The target is the putative rRNA large subunit m3Psi methyltransferase RlmH from Pseudomonadota: MRRREGEAILAALPPGALVIALDLGGHMPDSEALAGLVARWEESGKTLAYVIGGAEGLDPSVQARADQRLSLGPMTWPHFLVRGLLAEQLYRAQAIRTGHPYHRAWRP

The starting binder is a nanobody, numbered sequentially along its chain: QVQLVESGGGLVQAGGSLRLSCTASGRTSSIGAMAWFRQAPGKERDRVSAIIISNGGTWYHDSVKGRFTISRDNAKNTVYLQMNSLKPEDTAVYYCAAADKLGSLDPSLVDYWGQGTQVTVSS

Co-folded model of the target and the binder:
């Protein structure tokens, strides 16, 4: 099932897209690191394609195709919540780049 | 902080085989993925194959699928590209690339490039 899902994802990718894989096996940036990544992705001028792994994760072939591999943390999230978490983090990345007070850097 | 050195290029007749090697040195623990790119004269540098260090996942461009195999020897910090059934259109400079764990394999964003090795396939 995951292999067939991976094949479908690869076939559906827009031509020339910069592919960002969100998967539990990816590496987790903090919000400031993510803001830097987003700026570099936008600088490329390419369509950004976000591919979100389900509970079983993305097939390794999708991970290897991806231009960027990231995680939103070690916890397992329902797919719809991952979309919301991604949107919040992308908004926060924009706030960081423009100096908006929505984001304040801190460590617990 | 990471240096990549390619080897194994050369001249080969169509239908032949070559094996490219790329050895990483320096802070290699930071590397999350490695890839082979190629650039023919007048063309852009295109990704040929990639491998994920942590799980060994691989990807191949359709033009080389079934003919090329990427593999890694973790003990030697070396990635290989076995190229079989070579065609004249495979002629290019082949580049090793590596991305840190938060890095990218997009050619405009790659963290580390090797110097390149010429592969020439005669008809």
């Amino acid at each position: 099932m995951r292999r067939r899902e991976g094949e479908a994802i690869l076939a559906a990718l827009p031509p020339g897209a910069l592919v960002i894989a969100l998967d539990l096996g990816g590496h987790m940036p903090d919000s400031e690191a993510l803001a830097g990544l987003v700026a570099r992705w936008e600088e490329s001028g390419k369509t950004l394609a976000y591919v979100i792994g389900g509970a079983e994760g993305l097939d390794p072939s999708v991970q290897a195709r991806a231009d960027q591999r990231l995680s939103l943390g070690p916890m397992t999230w329902p797919h719809f919540l991952v979309r919301g978490l991604l949107a919040e983090q992308l908004y926060r990345a924009q706030a960081i780049r423009t100096g908006h007070p929505y984001h304040r850097a801190w460590r617990p | 902080q990471v240096q990549l050195v390619e080897s194994g290029g050369g001249l080969v007749q169509a239908g032949g085989s070559l094996r490219l090697s790329c050895t990483a040195s320096g802070r290699t623990s930071s590397i999350g993925a490695m890839a082979w790119f190629r650039q023919a004269p007048g063309k852009e540098r295109d990704r040929v194959s990639a491998i994920i260090i942590s799980n060994g996942g691989t990807w191949y461009h359709d033009s080389v699928k079934g003919r090329f195999t990427i593999s890694r020897d973790n003990a030697k910090n070396t990635v290989y590209l076995q190229m079989n059934s070579l065609k004249p259109e495979d002629t290019a400079v082949y580049y090793c690339a590596a991305a840190d764990k938060l890095g990218s394999l997009d050619p405009s964003l790659v963290d580390y490039w090797g110097q390149g090795t010429q592969v020439t396939v005669s008809s």

The site centres on the target's Pro60–Arg69 stretch, which runs from helix through loop to strand, and includes the nearby Asp23–His27 loop. The binder's CDR2 covers the helix, CDR3 makes backbone hydrogen bonds with target Asp67 and Gln68, and framework Arg47 forms a salt bridge with that aspartate. All structures and binding effects described here are computed, not measured.

## Leucine at 50

Built from the starting design, A50L is predicted to bind far more weakly. The binder's Ala50, in CDR2, only grazes target Ala64, and with leucine no reliable pose emerges, which suggests too little room for the larger side chain.

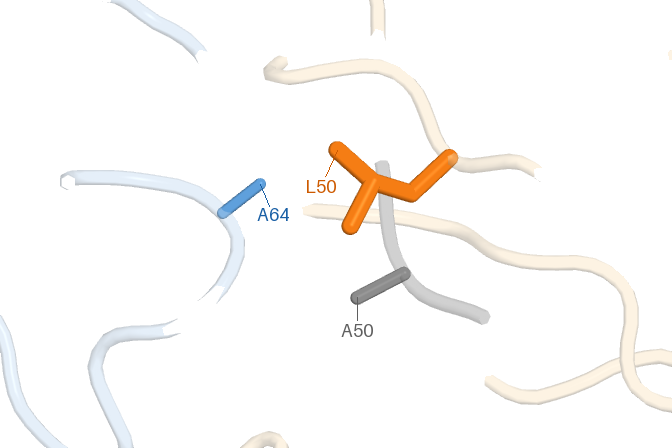
A50L beside target Ala64, with the old side chain gray, the new one orange and target residues blue. Throughout, dashed lines are the polar contacts of just the one model drawn; only those that persist from model to model count as bonds in the text.

## Positions 33, 55 and 102

A33I/N55D/L102S is predicted to roughly match the starting design and is not kept. Ile33, in CDR1, gains packing on target Ala64, but Asp55 loses the asparagine's hydrogen bond to target Gln63. Ser102 still touches target His27 while giving up Pro29 and a backbone bond to Gln68. Gains and losses may cancel.

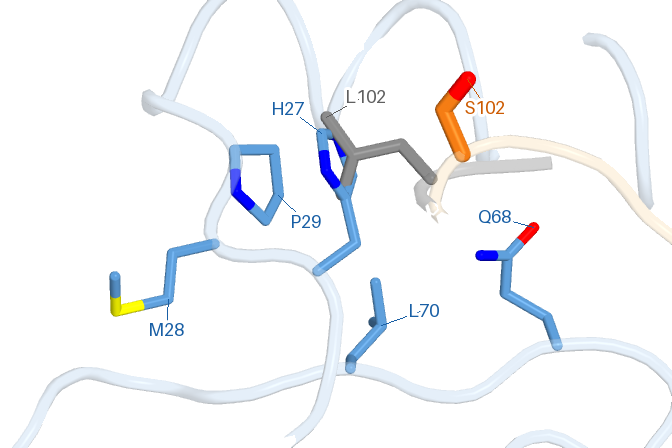
L102S with target His27, Met28, Pro29, Gln68 and Leu70.

## Isoleucine at 57

Computed binding for G57I is much weaker. The binder's Gly57, in CDR2, lies just against target Pro60 and Ala64, and the variant has no dependable pose. A branched side chain may crowd the helix or strain the binder's backbone.

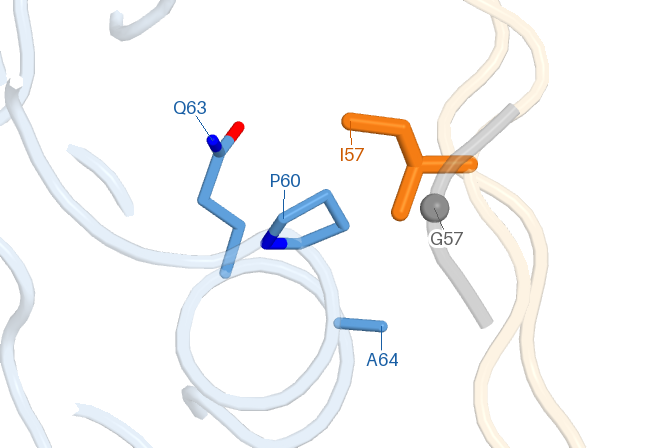
G57I near target Pro60, Gln63 and Ala64.

## Positions 33, 101 and 102

The A33V/K101Y/L102S change increases predicted affinity and gives a new current lead. In CDR3, Lys101 only packed on target His27, whereas Tyr101 hydrogen-bonds to target Asp23, Gln63 and, through its backbone, Arg69, and packs on Asp23, Gly25 and Arg69. Ser102 rests on target Gly26 and His27, and Val33 brushes Arg69. A ring with a polar tip plausibly suits this polar patch, but the three replacements are not separated here.

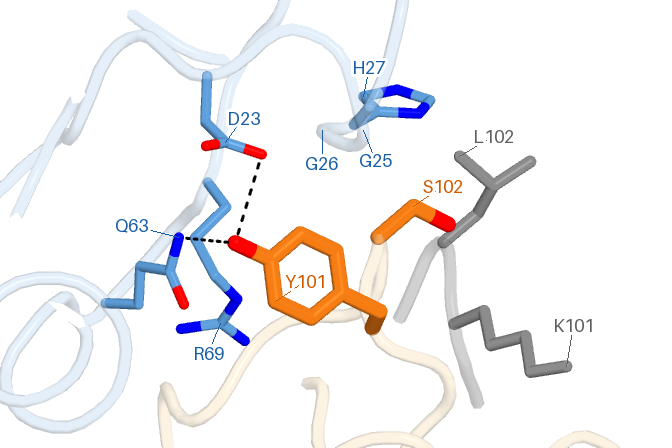
L102S and K101Y with target Asp23, Gly25, Gly26, His27, Gln63 and Arg69, the old binder laid onto the new pose.

## Leucine at 103

The G103L variant is expected to be a far weaker binder than the current lead. The binder's Gly103 makes a backbone hydrogen bond to target Arg69, and leucine leaves no credible pose. So close an approach probably depends on having no side chain.

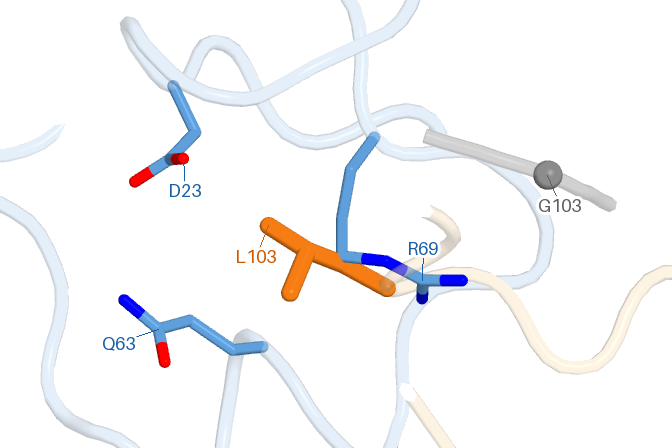
G103L laid onto the earlier pose, near target Asp23, Gln63 and Arg69.

## Arginine at 104

S104R is predicted to underperform the current lead. Ser104 hydrogen-bonds to the backbone of target Asp67, while arginine merely packs on Gln68. The binder's Tyr101 also loses target Asp23, so the long side chain may unsettle CDR3.

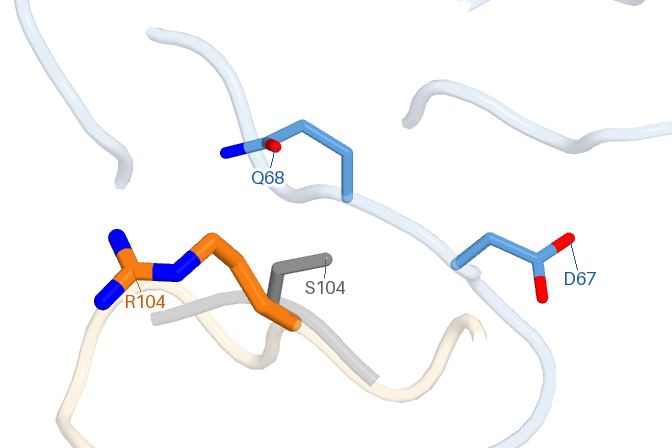
S104R with target Asp67 and Gln68.

## Tyrosine at 50

For A50Y, the calculation gives much weaker binding. In the current lead Ala50 packs on target Ala64, and tyrosine, like leucine, yields no trustworthy pose. Both results point to a tight fit against the helix.

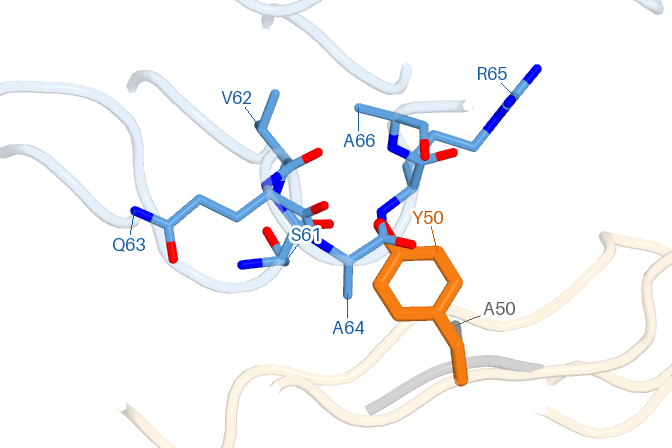
A50Y laid onto the earlier pose, beside target Ser61 through Ala66.

## Tyrosine at 105

Within the binder, L105Y lowers the modelled affinity. Leucine and tyrosine make the same backbone-to-backbone hydrogen bond with target Asp67, so the contacts leave the decline unexplained.

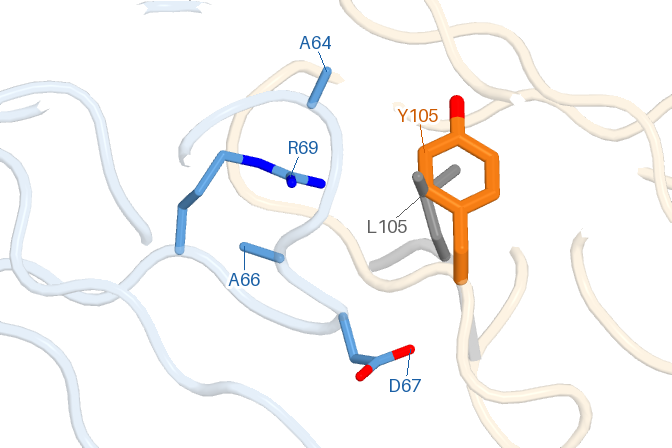
L105Y with target Ala64, Ala66, Asp67 and Arg69.

## Leucine at 58

The T58L variant is predicted to be the stronger binder and becomes the current lead. Both side chains at this CDR2 position only skim target Pro60, Ser61 and Ala64, and no new contact accounts for the gain.

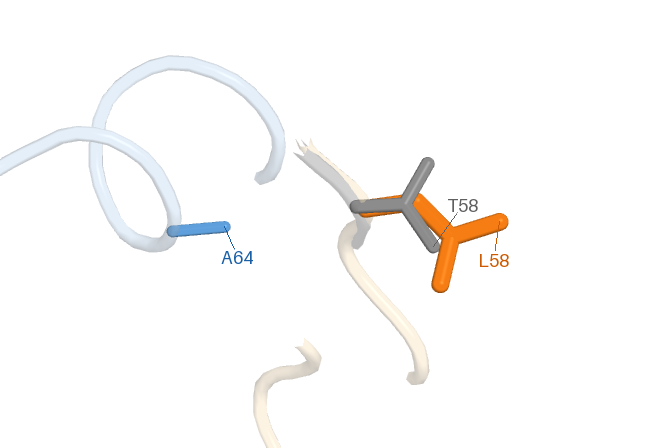
T58L beside target Ala64.

## Positions 55, 101 and 103

N55M/Y101E/G103Y falls far below the current lead in predicted binding, and no reliable pose is found. It removes both binder side chains that hydrogen-bond to target Gln63, puts an acid where tyrosine met target Asp23, and adds bulk where glycine approached target Arg69. Any of these could be responsible.

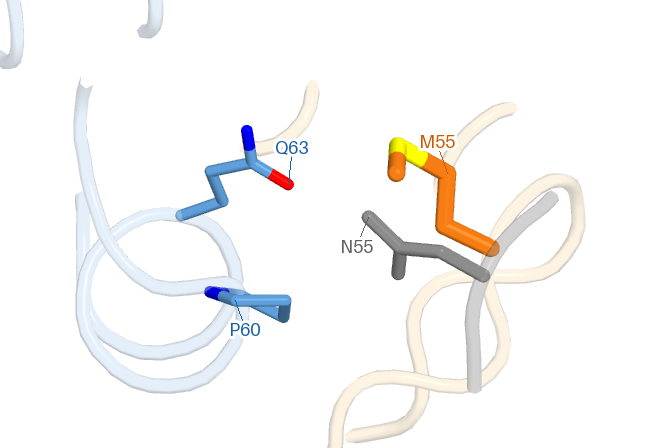
N55M laid onto the earlier pose, near target Pro60 and Gln63.

## Aspartate at 59

Computed binding for W59D is weaker. Trp59, in CDR2, packs on target Leu10, Ala64 and Arg65. Aspartate keeps only the last two, and the binder's Ala50 loses its packing on Ala64. An acid near the arginine apparently cannot substitute for a broad ring.

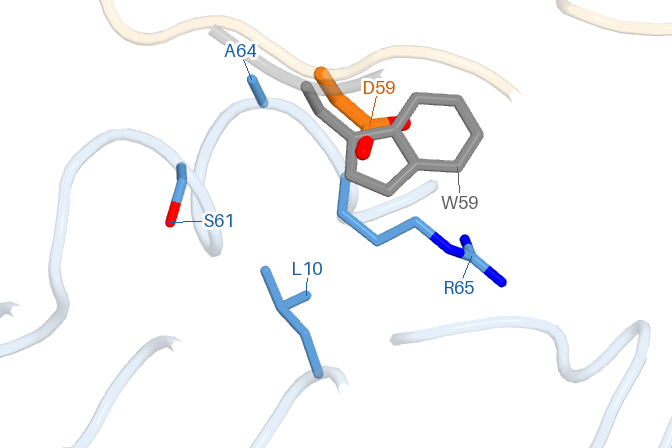
W59D with target Leu10, Ser61, Ala64 and Arg65.

## Asparagine at 57

The G57N change sharply decreases predicted affinity. Where glycine made only glancing contact, asparagine packs on target Pro60 and hydrogen-bonds to Gln63. However, the binder's Asn55 loses target Pro60 and its Ala50 loses target Ala64. As with isoleucine, a side chain here seems to disturb the seating of CDR2.

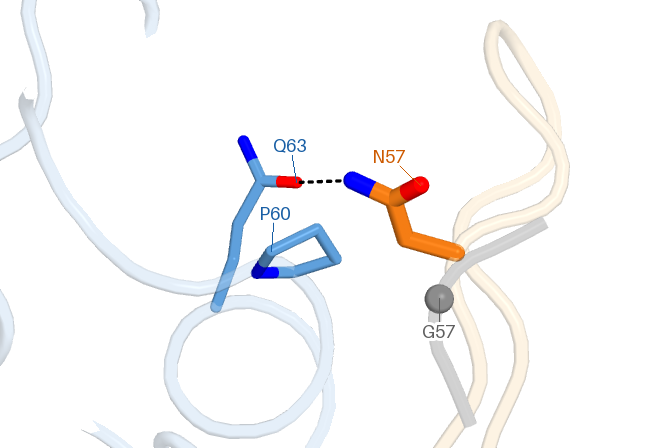
G57N with target Pro60 and Gln63.

## Glutamine at 59

Made from the current lead, W59Q is expected to bind far more weakly. Like aspartate, glutamine keeps target Ala64 and Arg65 but loses Leu10, and the packing of the binder's Ala50 goes too. The missing ring is a likely common cause, though the contacts do not explain why glutamine costs more.

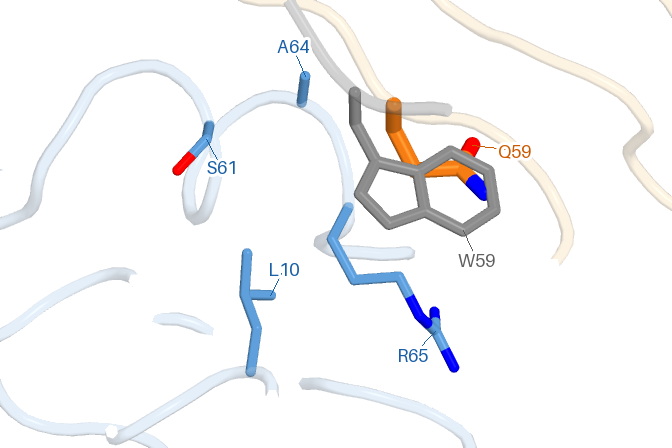
W59Q with target Leu10, Ser61, Ala64 and Arg65.

## Valine at 106

D106V is predicted to outperform the current lead and replaces it. Asp106, in CDR3, formed a salt bridge with target Lys46 but sat near the like-charged Asp67. Valine packs on target Leu18, and the binder's Leu105 now packs on Asp67. Nonpolar contact and relief of repulsion seem to outweigh the loss of the salt bridge, of Ser104's hydrogen bond and of Trp59's contact with target Leu10.

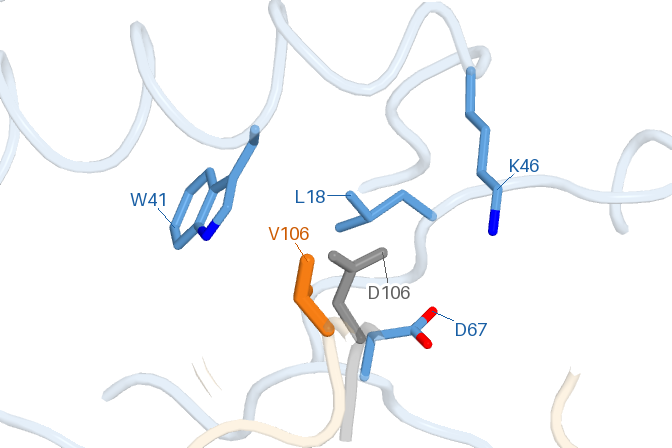
D106V with target Leu18, Trp41, Lys46 and Asp67.

## Valine at 101

For Y101V, modelled binding is much weaker. Valine retains the backbone bond to target Arg69 but none of the tyrosine's packing or its hydrogen bonds to target Asp23 and Gln63. The binder's Gly103 also loses its bond to Arg69, suggesting that the tyrosine helps position the loop.

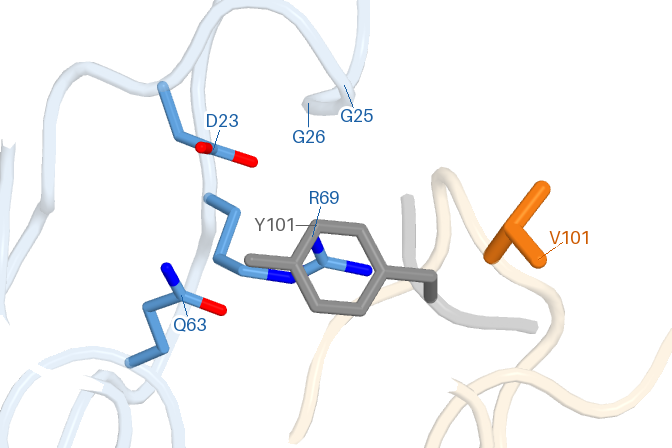
Y101V with target Asp23, Gly25, Gly26, Gln63 and Arg69.

## Alanine at 101

Y101A likewise greatly reduces predicted affinity. Again only the backbone bond to target Arg69 survives at this position, and the binder's Gly103 loses its own. Since alanine fares as valine does, the missing tyrosine is a likelier cause than valine's branching.

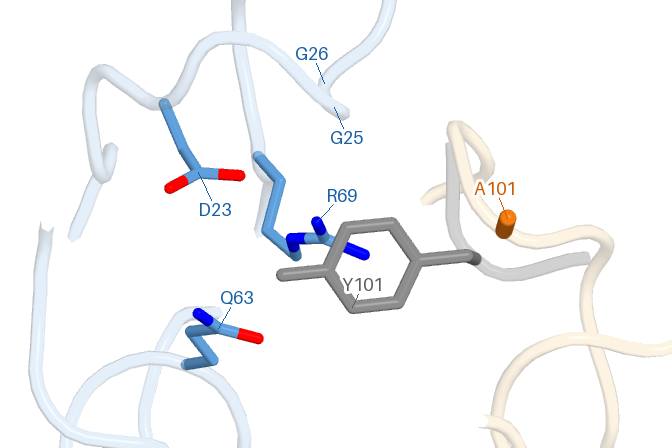
Y101A with target Asp23, Gly25, Gly26, Gln63 and Arg69.

## Phenylalanine at 59

The W59F variant is predicted to be about as strong as the current lead, which keeps tryptophan. Both rings pack on target Ala64 and Arg65. Set beside the aspartate and glutamine results, this suggests that an aromatic face matters more than tryptophan itself.

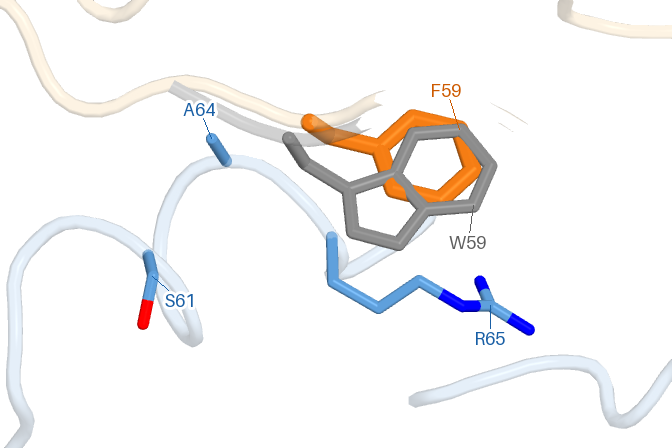
W59F with target Ser61, Ala64 and Arg65.

## Positions 50, 58 and 105

A50T/L58H/L105R is predicted to underperform the current lead by a wide margin. Thr50 and His58 keep their predecessors' contacts with the target helix, but Arg105 loses the backbone bond and packing with target Asp67 and only brushes His27 and Met28. The pose shifts, and the binder's Tyr101 loses its hydrogen bonds to target Asp23 and Gln63. No single replacement can be assigned the loss.

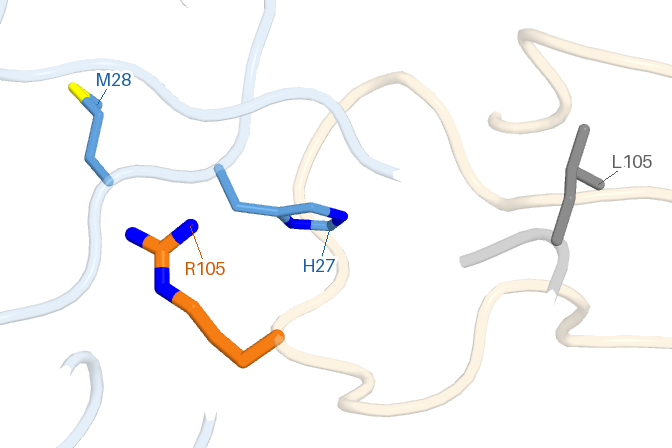
L105R with target His27 and Met28, the old binder laid onto the new pose.

## The resulting design

The best design overall carries A33V/T58L/K101Y/L102S/D106V. It has a confidently modelled interface and is predicted to bind far better than the start.

Its sequence is: QVQLVESGGGLVQAGGSLRLSCTASGRTSSIGVMAWFRQAPGKERDRVSAIIISNGGLWYHDSVKGRFTISRDNAKNTVYLQMNSLKPEDTAVYYCAAADYSGSLVPSLVDYWGQGTQVTVSS

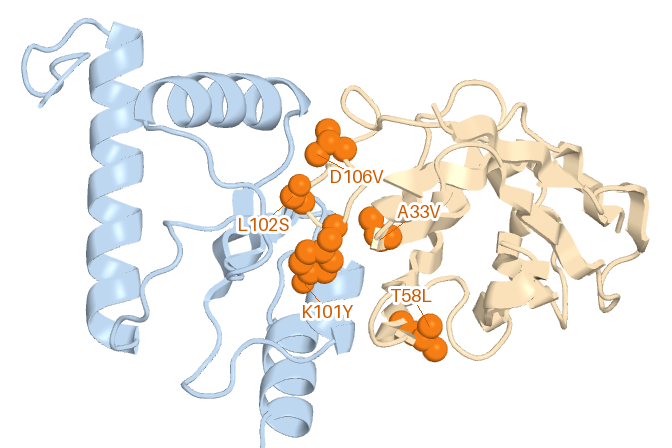
The final complex, target pale blue and binder pale orange, with side chains that differ from the start as orange spheres.

## What the target wants

In CDR3, the predictions favor tyrosine at 101, reaching target Asp23 and Gln63, followed by a backbone that hydrogen-bonds closely to the target's Asp67–Arg69 stretch. That segment does best with glycine at 103, serine at 104 and leucine at 105. At 106, a nonpolar valine against target Leu18 is preferred to an acid near Asp67.

Against the target helix, the predictions favor alanine at 50, glycine at 57 and an aromatic ring at 59, with leucine at 58 helping for reasons the contacts do not show. Binder Arg47, Ile52, Asn55 and Leu109 also support the interface, though none is tested alone. The changes to avoid are bulk at 50, 57 or 103, arginine at 104, tyrosine at 105, and loss of the ring at 59 or 101.